The target is an N-acetyltransferase domain-containing protein from Actinomycetes.

Target sequence: MALFLPDLTTERLVLRHWPAEDVAAVVAGQRRPHWAADFPADGERLIAGIIAGNPGRPHGHRLMIERETGLTVGGIGLKLPPTDGAVEFGYGIVASRRCRGYTTEAVRALVAHARTLPGVTQVHATVDPANVPSVRVLEKAGLRRDGVVETDEGPLHRYVAE

Starting minibinder sequence: MSEGVERLLELFKRAKSFQPDLTREETAAAIVAAAKALPQYPDFDEDEEFNTYTGFTPKMIRKIRELYRAMVAAGEVQ

The predicted pose of the binder on its target:
């Protein structure tokens, strides 16, 4: 079965399906030379572990690579396969690269990509409303709040593209 | 399934981080591997702004770290 997921390229980023060697390195606590000094953050560690825990299973997670430096600076991905046409995504970026518009740029590209996938009719993300910078990213990328997900630790807000 | 793994499943369920088509066993394997990966690096700058993927809050990440450490100490995972 082919697991081909071509790179997505934006003005300043490459969004690349996680190479097996990067997954293995994160899980092993080893560094690779093309990582920013503060990669991986906690979110990328969790994602790498999720990938490694079910080897060979297709997934929609990508590294976020800064084109100017070639450094890996974060992650972004789709939780595949869709459920009733809906697909959720998530993202994270290392502290050294925040506040540059990178995350908004990545979200726009991922959403556009997700709409080309068979069976996808809705693309959404869930965010803690206290995470104001992430809320701003979703709004700037054109997503609208359309619901609340209740949790034991308070509500999370659901944002949908279109 | 051990008691520690079941507690991890509950934490990850609240984060809505599971892939929709995984079995319970596949989900358990993924969350144990995720919990194991988490302490492999030092805490870098922990600005909450971008340290959480969708559904992972700083409080939840701290709970995952504490639980996994306890599971290792109890011999529930390797």
């Amino acid at each position: 079965m082919a697991l081909f997921l071509p790179d997505l390229t934006t003005e300043r980023l490459v969004l690349r399906h996680w190479p097996a060697e990067d997954v293995a390195a994160v899980v092993a606590g080893q560094r690779r030379p093309h990582w920013a000094a503060d990669f991986p953050a906690d979110g990328e560690r969790l994602i790498a572990g999720i990938i490694a825990g079910n080897p060979g299973r297709p997934h929609g997670h990508r590294l976020m690579i800064e084109r100017e430096t070639g450094l890996t600076v974060g992650g972004i991905g789709l939780k595949l396969p869709p459920t009733d046409g809906a697909v959720e995504f998530g993202y994270g970026i290392v502290a050294s690269r925040r506040c540059r518009g990178y995350t908004t740029e990545a979200v726009r590209a991922l959403v556009a990509h997700a709409r080309t996938l068979p069976g996808v009719t809705q693309v959404h993300a869930t965010v803690d409303p206290a995470n104001v910078p992430s809320v701003r990213v979703l709004e700037k990328a054109g997503l609208r709040r359309d619901g609340v997900v209740e949790t034991d630790e308070g509500p999370l807000h659901r944002y949908v593209a279109e | 399934m051990s008691e520690g793994v079941e507690r991890l499943l509950e934490l990850f369920k609240r984060a809505k981080s599971f892939q929709p088509d995984l079995t319970r066993e596949e989900t358990a394997a993924a969350i144990v591997a995720a919990a194991k990966a988490l302490p492999q690096y030092p805490d870098f700058d922990e600005d909450e702004e971008f340290n959480t993927y969708t559904g992972f809050t700083p409080k939840m990440i701290r709970k995952i770290r504490e639980l996994y450490r306890a599971m290792v100490a109890a011999g529930e995972v390797q």

All structures and binding outcomes here come from computation, not measurement.

## Two hydroxyl side chains

What does F50Y/T54S do in the binder's long loop between helices 2 and 3? It is predicted to be neutral, and the starting design remains the current lead. Y50 keeps the contact with target P133 but loses target R98. S54 trades a hydrogen bond to the target's F89 backbone for bonds to target K79 and E88, so gains and losses may cancel.

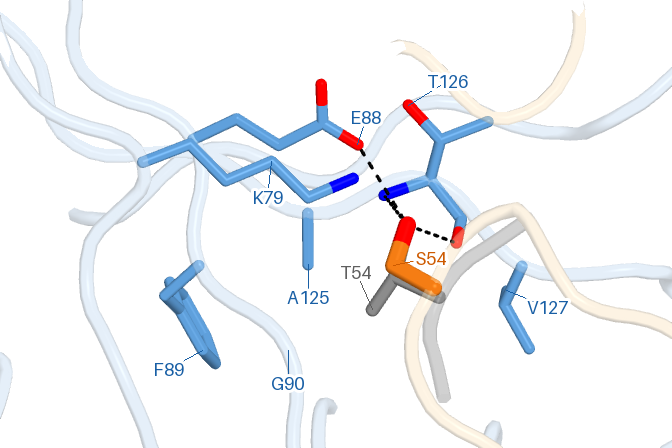
T54S near target K79, E88, F89 and T126, with the old side chain gray, the new one orange and target residues blue. Here and below, any dashes link polar atoms that lie close in one sampled model; the description keeps to bonds found in a majority of the models.

## Valine and leucine

Does A29V/F56L change the fit? Predicted affinity holds steady, and neither mutation is kept. On helix 2, V29 reaches target G53, which alanine only grazed, while the smaller L56 in the long loop draws away from target L46.

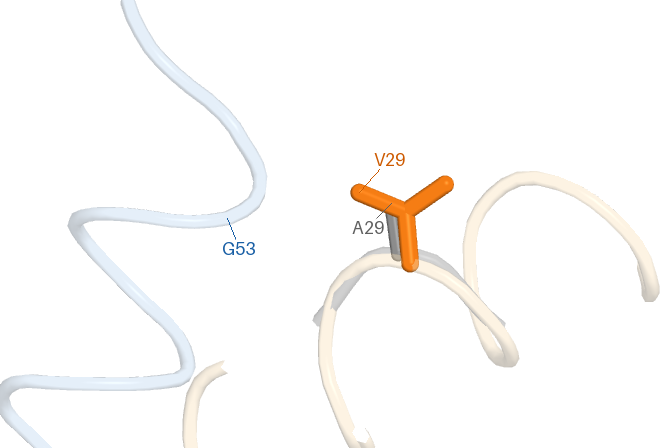
A29V beside target G53.

## A pair of aspartates

How does E26D/Y41D fare? Predicted affinity falls sharply. On helix 2, the shorter D26 loses glutamate's hydrogen bond to target N54 and salt bridge to target R57. Just past that helix, Y41 lay among target V26, W35, P40 and R45, its hydroxyl bonding to the target backbone; D41 makes no lasting contact. Either loss could be responsible.

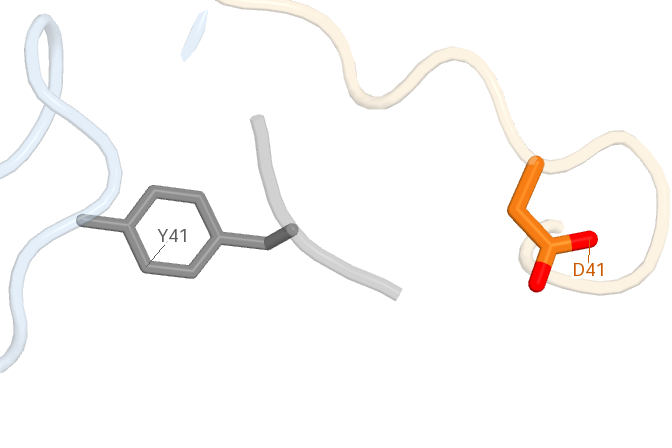
Y41D, with the old binder laid onto the new pose and no target residue close enough to draw.

## Asparagine and histidine

What about E26N/T57H? The pair is predicted to be strongly deleterious. Before, E26 engaged target N54 and R57, and T57 in the long loop brushed target D128 and E153. The variant cannot be placed reliably on the target, so no new contacts are available to explain the result.

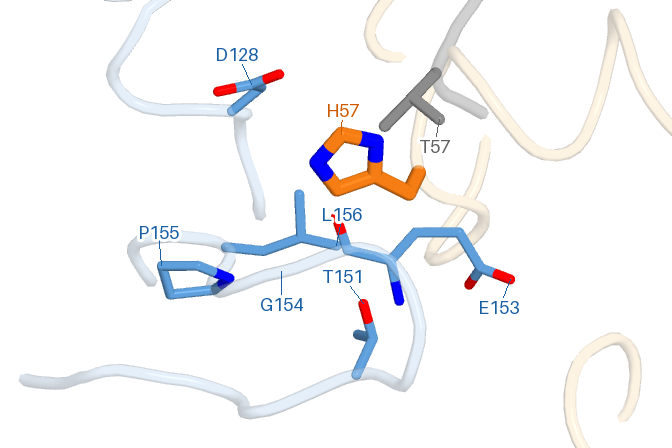
T57H near target D128, T151, E153 and L156.

## Moving a phenylalanine

What follows from F44E/G55F, both in the long loop? Predicted affinity rises, and this variant becomes the current lead. E44 gives up the old ring's contact with target D38. Where glycine hardly reached the target, F55 lies against target I47 and the strand residues K79, E88, F89 and G90. Neighboring binder T54 now hydrogen-bonds to the target's Y91 backbone. Filling this space is the likelier source of the gain, though neither mutation is tested alone.

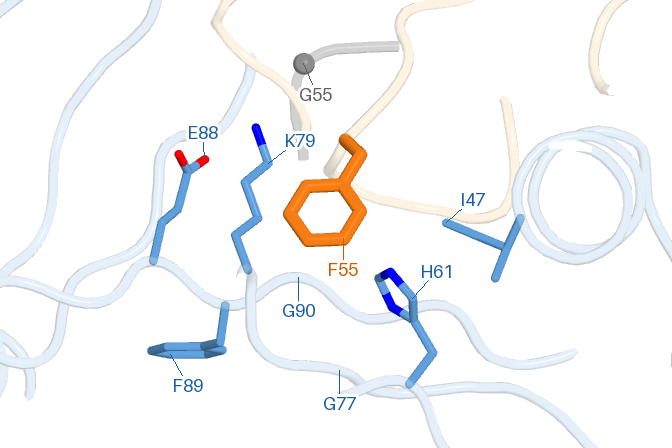
G55F among target I47, K79, E88, F89 and G90.

## Longer charged side chains

How does the current lead respond to D21E/A37K? Its predicted affinity drops steeply. In the loop after helix 1, D21 formed a salt bridge with target R57 and touched target P81; E21 only skims that arginine. On helix 2, K37 meets target V27 instead of target R45, possibly because a long cation suits an arginine neighbor poorly.

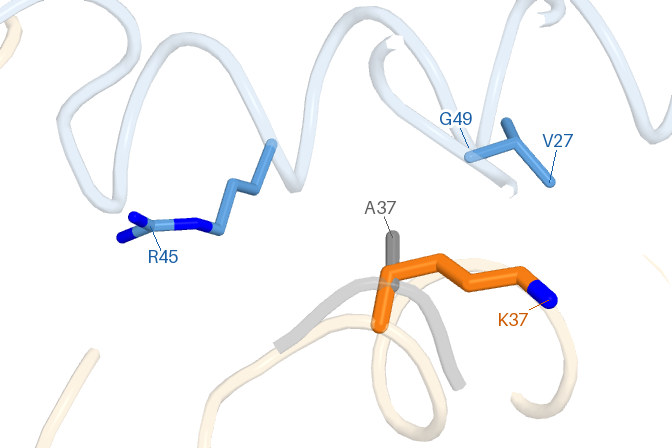
A37K near target V27, R45 and G49.

## The face of helix 2

Can this helix take A34L/L38K? The change is predicted to be highly deleterious. L34 keeps target L46 but shifts from target G49 toward D42 and R45. K38 loses leucine's contacts with target D42 and L46 and merely grazes target R45. Extra bulk and charge may disturb the close fit between the helices.

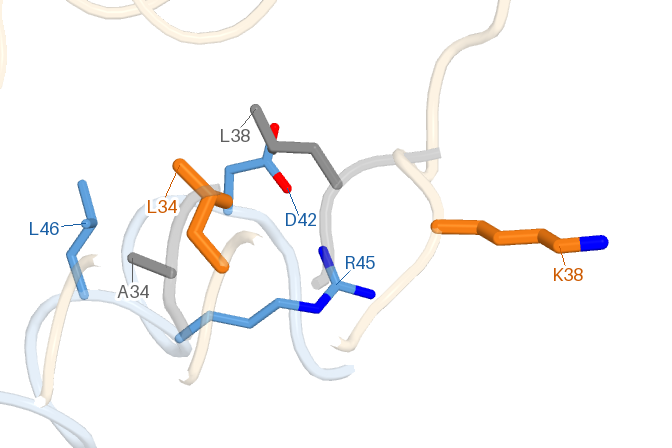
A34L and L38K near target D42, R45 and L46, with the old binder laid onto the new pose.

## The long loop's rings

What happens with F50L/F56H? Predicted affinity is about the same, so the current lead stays. F50 had no stable contact in this lead, and L50 only brushes target R98 and P133. H56 retains target L46 but loses target G43, I47 and I50, suggesting that phenylalanine's wider coverage is dispensable.

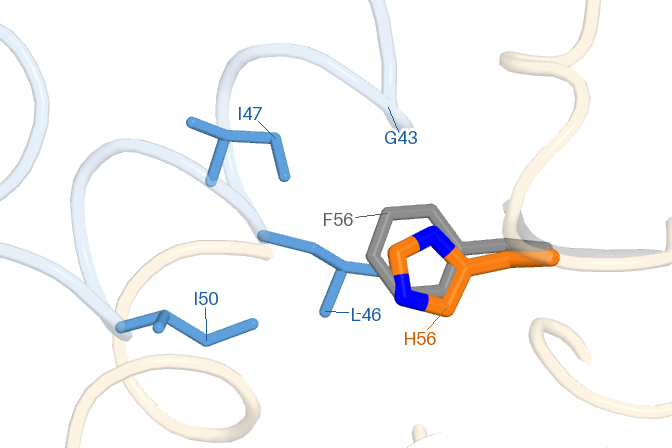
F56H near target G43, L46, I47 and I50.

## Isoleucines on helix 2

Where does E26I/P39I lead? Predicted affinity falls. Nonpolar I26 cannot form glutamate's salt bridge with target R57 and scarcely reaches target N54, while I39 loses proline's contact with target R45. Binder D21 also loses its bridge to R57, so a loosening of this polar patch may contribute.

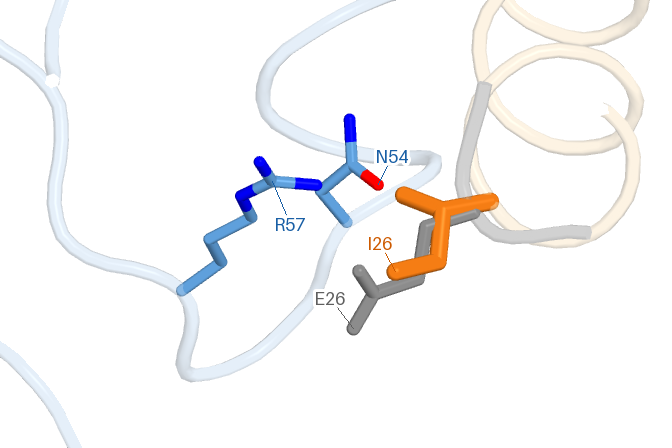
E26I near target N54 and R57.

## Glycine and arginine

What is the effect of K16G/A29R? It is predicted to be beneficial, and both mutations join the current lead. On helix 1, G16 drops lysine's faint contacts with target K79 and T126, and nearby binder R14 gains a salt bridge to target E88. On helix 2, R29 hydrogen-bonds to target N54, which alanine only approached. The new bonds could help, as could removing a positive charge near target K79.

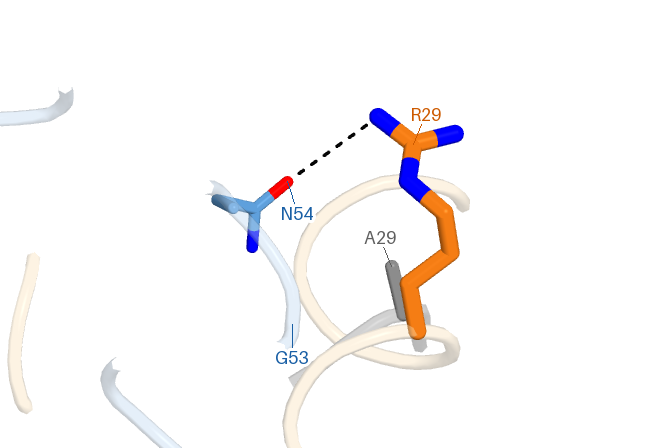
A29R beside target G53 and N54.

## Helices 1 and 3

How does R14S/I61L compare? It is predicted to be deleterious. S14 on helix 1 loses arginine's links to target K79, E88 and T126, whereas L61 on helix 3 touches target D42 and L46 just as isoleucine did. Binder F18 also slips off target I47. The contacts alone cannot assign the cost to one mutation.

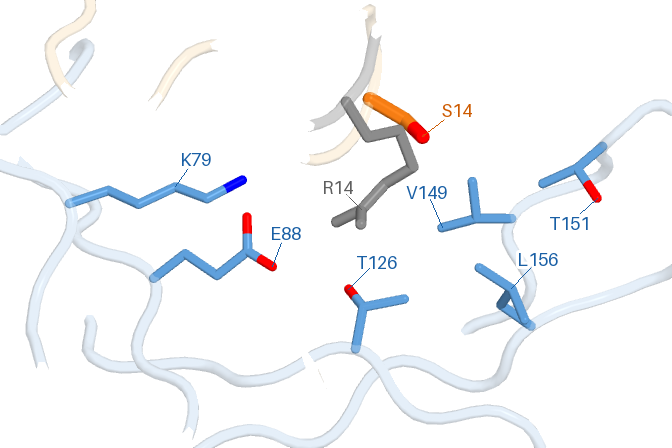
R14S near target K79, E88 and T126.

## Neighbors in the long loop

Does F50L/N51D shift the balance? The prediction is neutral, and the pair is set aside. L50 loses the ring's contact with target P133, while D51 turns a passing contact with target R98 into a salt bridge and hydrogen-bonds to target S134. Binder R14 meanwhile switches from target E88 to D152. New polar bonds need not add up to a net gain.

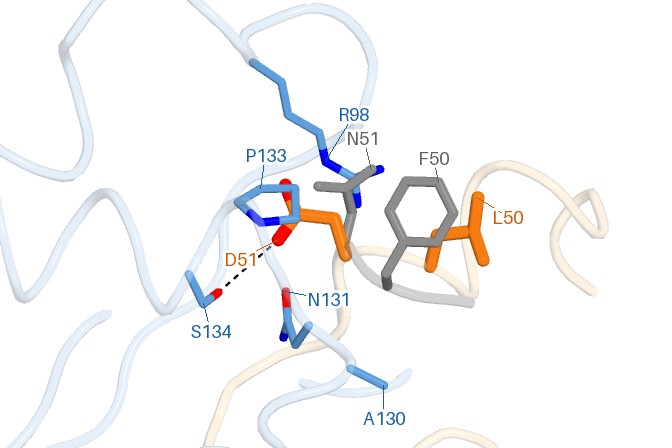
N51D and F50L near target R98, N131, P133 and S134.

## Proline and valine

What comes of E10P/T57V? Predicted affinity declines. P10 removes a negative charge near target D152, but proline can strain helix 1. In the long loop, V57 touches target D128 and lacks the hydroxyl that hydrogen-bonded to target E153 in the current lead. Either drawback could explain the result.

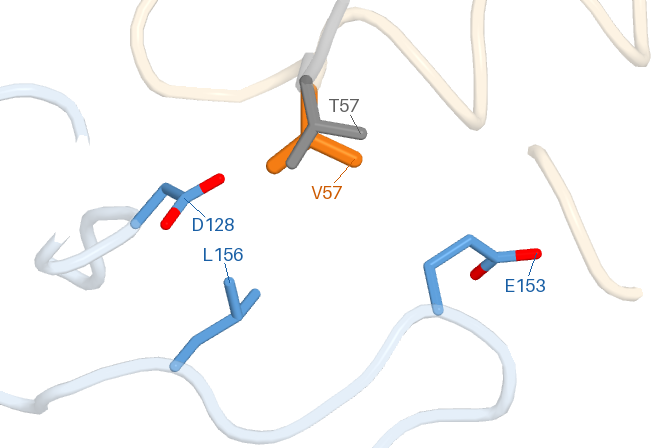
T57V near target D128, E153 and L156.

## Larger hydrophobic residues

How does helix 2 handle A30I/L38F? Predicted affinity falls a long way. I30 extends from target I50 to G53 and N54. F38 still touches target D42 and L46 but loses the backbone hydrogen bond with target R45. The added bulk may displace the helix, since binder R14 also loses its bond to target K79.

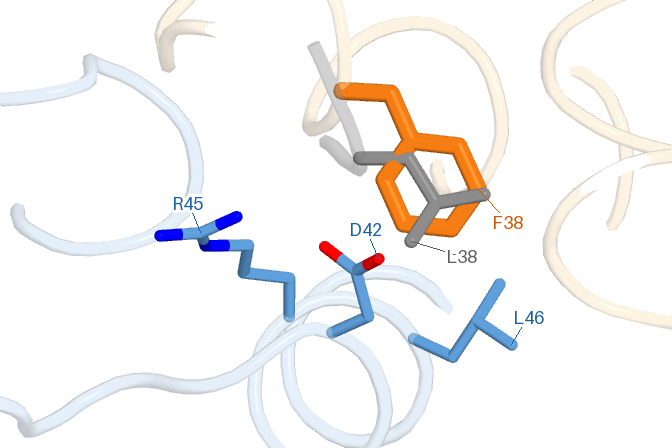
L38F against target D42, R45 and L46.

## Serine and tryptophan

What if the mutations are R14S/F55W? Predicted affinity is essentially unchanged, and the current lead stands. S14 exchanges arginine's polar network for a contact with target T151. W55 fills the same site as phenylalanine, adding target H61 and a hydrogen bond to target E88. Either tryptophan compensates or R14 matters less than its contacts suggest.

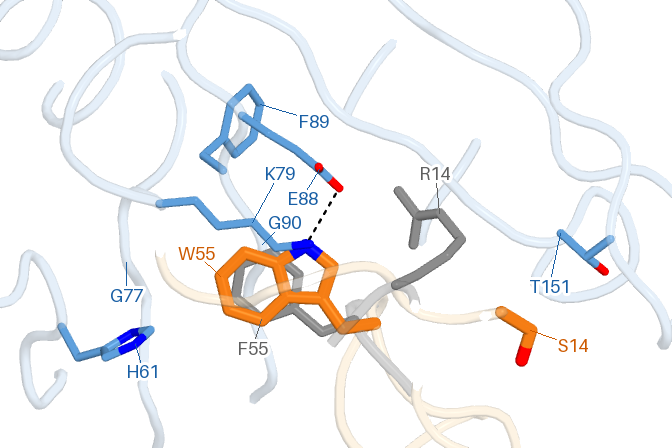
F55W and R14S near target H61, K79, E88, F89 and T151.

## Both ends of the long loop

How does Y41R/T57A perform? The pair is predicted to be deleterious. R41 forms a salt bridge with target D42, but sits near the like-charged target R45 and abandons tyrosine's pocket around target V26, W35 and P40. A57 loses the hydrogen bond to target E153. One new ion pair apparently cannot repay these losses.

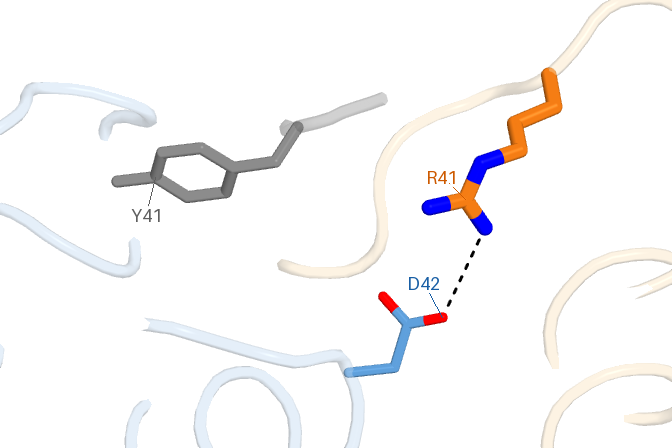
Y41R near target D42, with the old binder laid onto the new pose.

## Smaller side chains

What does A37G/F55I bring? A large fall in predicted affinity. G37 nearly loses contact with target R45, and glycine may destabilize helix 2. I55 retains only target K79 from the phenylalanine site. Since tryptophan was tolerated there, the site probably prefers a broad ring, although G37 may share the blame.

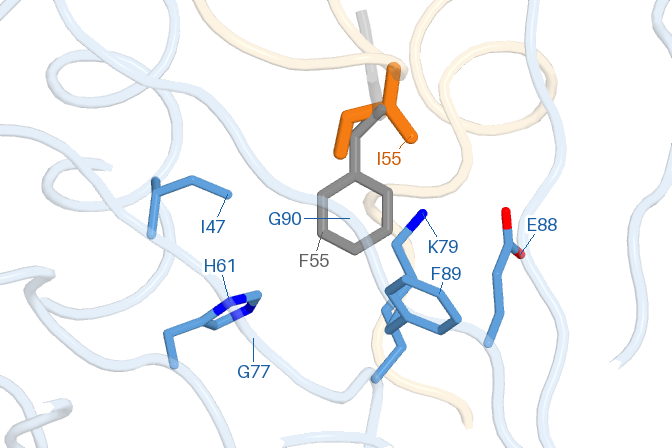
F55I near target I47, K79, E88, F89 and G90.

## A pair of amides

What is the result of R14N/E26Q? It is predicted to be neutral and is not carried forward. N14 touches target T151 in place of K79, E88 and T126, suggesting that arginine is replaceable. Q26 preserves glutamate's contacts with target N54. Given the variants with aspartate, asparagine and isoleucine, position 26 seems to need a polar side chain of this length more than a charge.

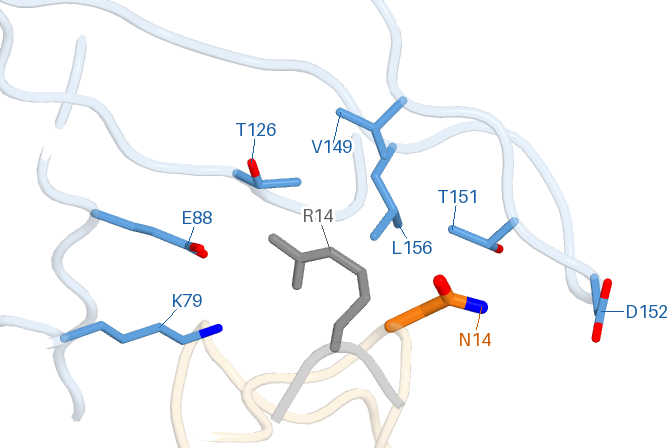
R14N near target K79, E88, T126 and T151.

## What this target wants

The best design by predicted affinity carries K16G/A29R/F44E/G55F, and its modelled interface is confident.

Its sequence: MSEGVERLLELFKRAGSFQPDLTREETARAIVAAAKALPQYPDEDEDEEFNTYTFFTPKMIRKIRELYRAMVAAGEVQ

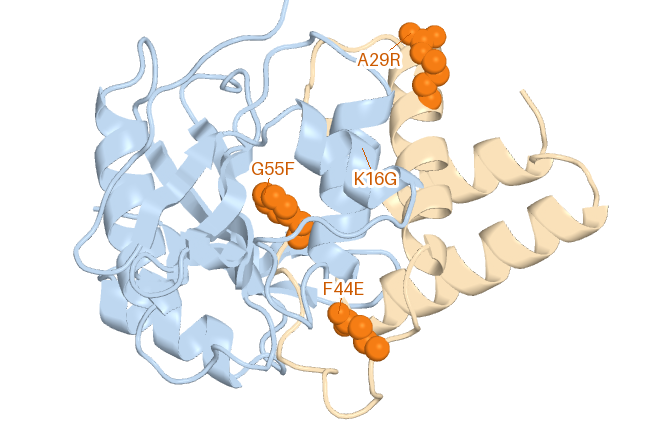
The whole final complex, with the target pale blue, the binder pale orange and side chains that differ from the start as orange spheres.

Every mutation was tried in a pair, so preferences at single positions are inferences. In the binder's long loop, the predictions favor a large aromatic, F or W, at position 55 against target I47 and the E88–G90 strand. They also favor Y41 in the pocket by target V26 and W35, and a threonine at 57 that can bond to target E153. Binder F18 and Y53 make broad contacts around target I47 but were never varied.

On helix 2, the predictions favor small alanines at 30, 34 and 37 and leucine at 38, lying against the target's D42–I50 helix. Near target N54 and R57, they favor D21, E or Q at 26, and R29, which arrived together with G16.

Binder positions 14, 50 and 56 look more forgiving. The predictions argue against bulk or lysine on the contact face of helix 2, a shorter or nonpolar residue at 26, and replacing the rings at 41 or 55 with nonaromatic side chains.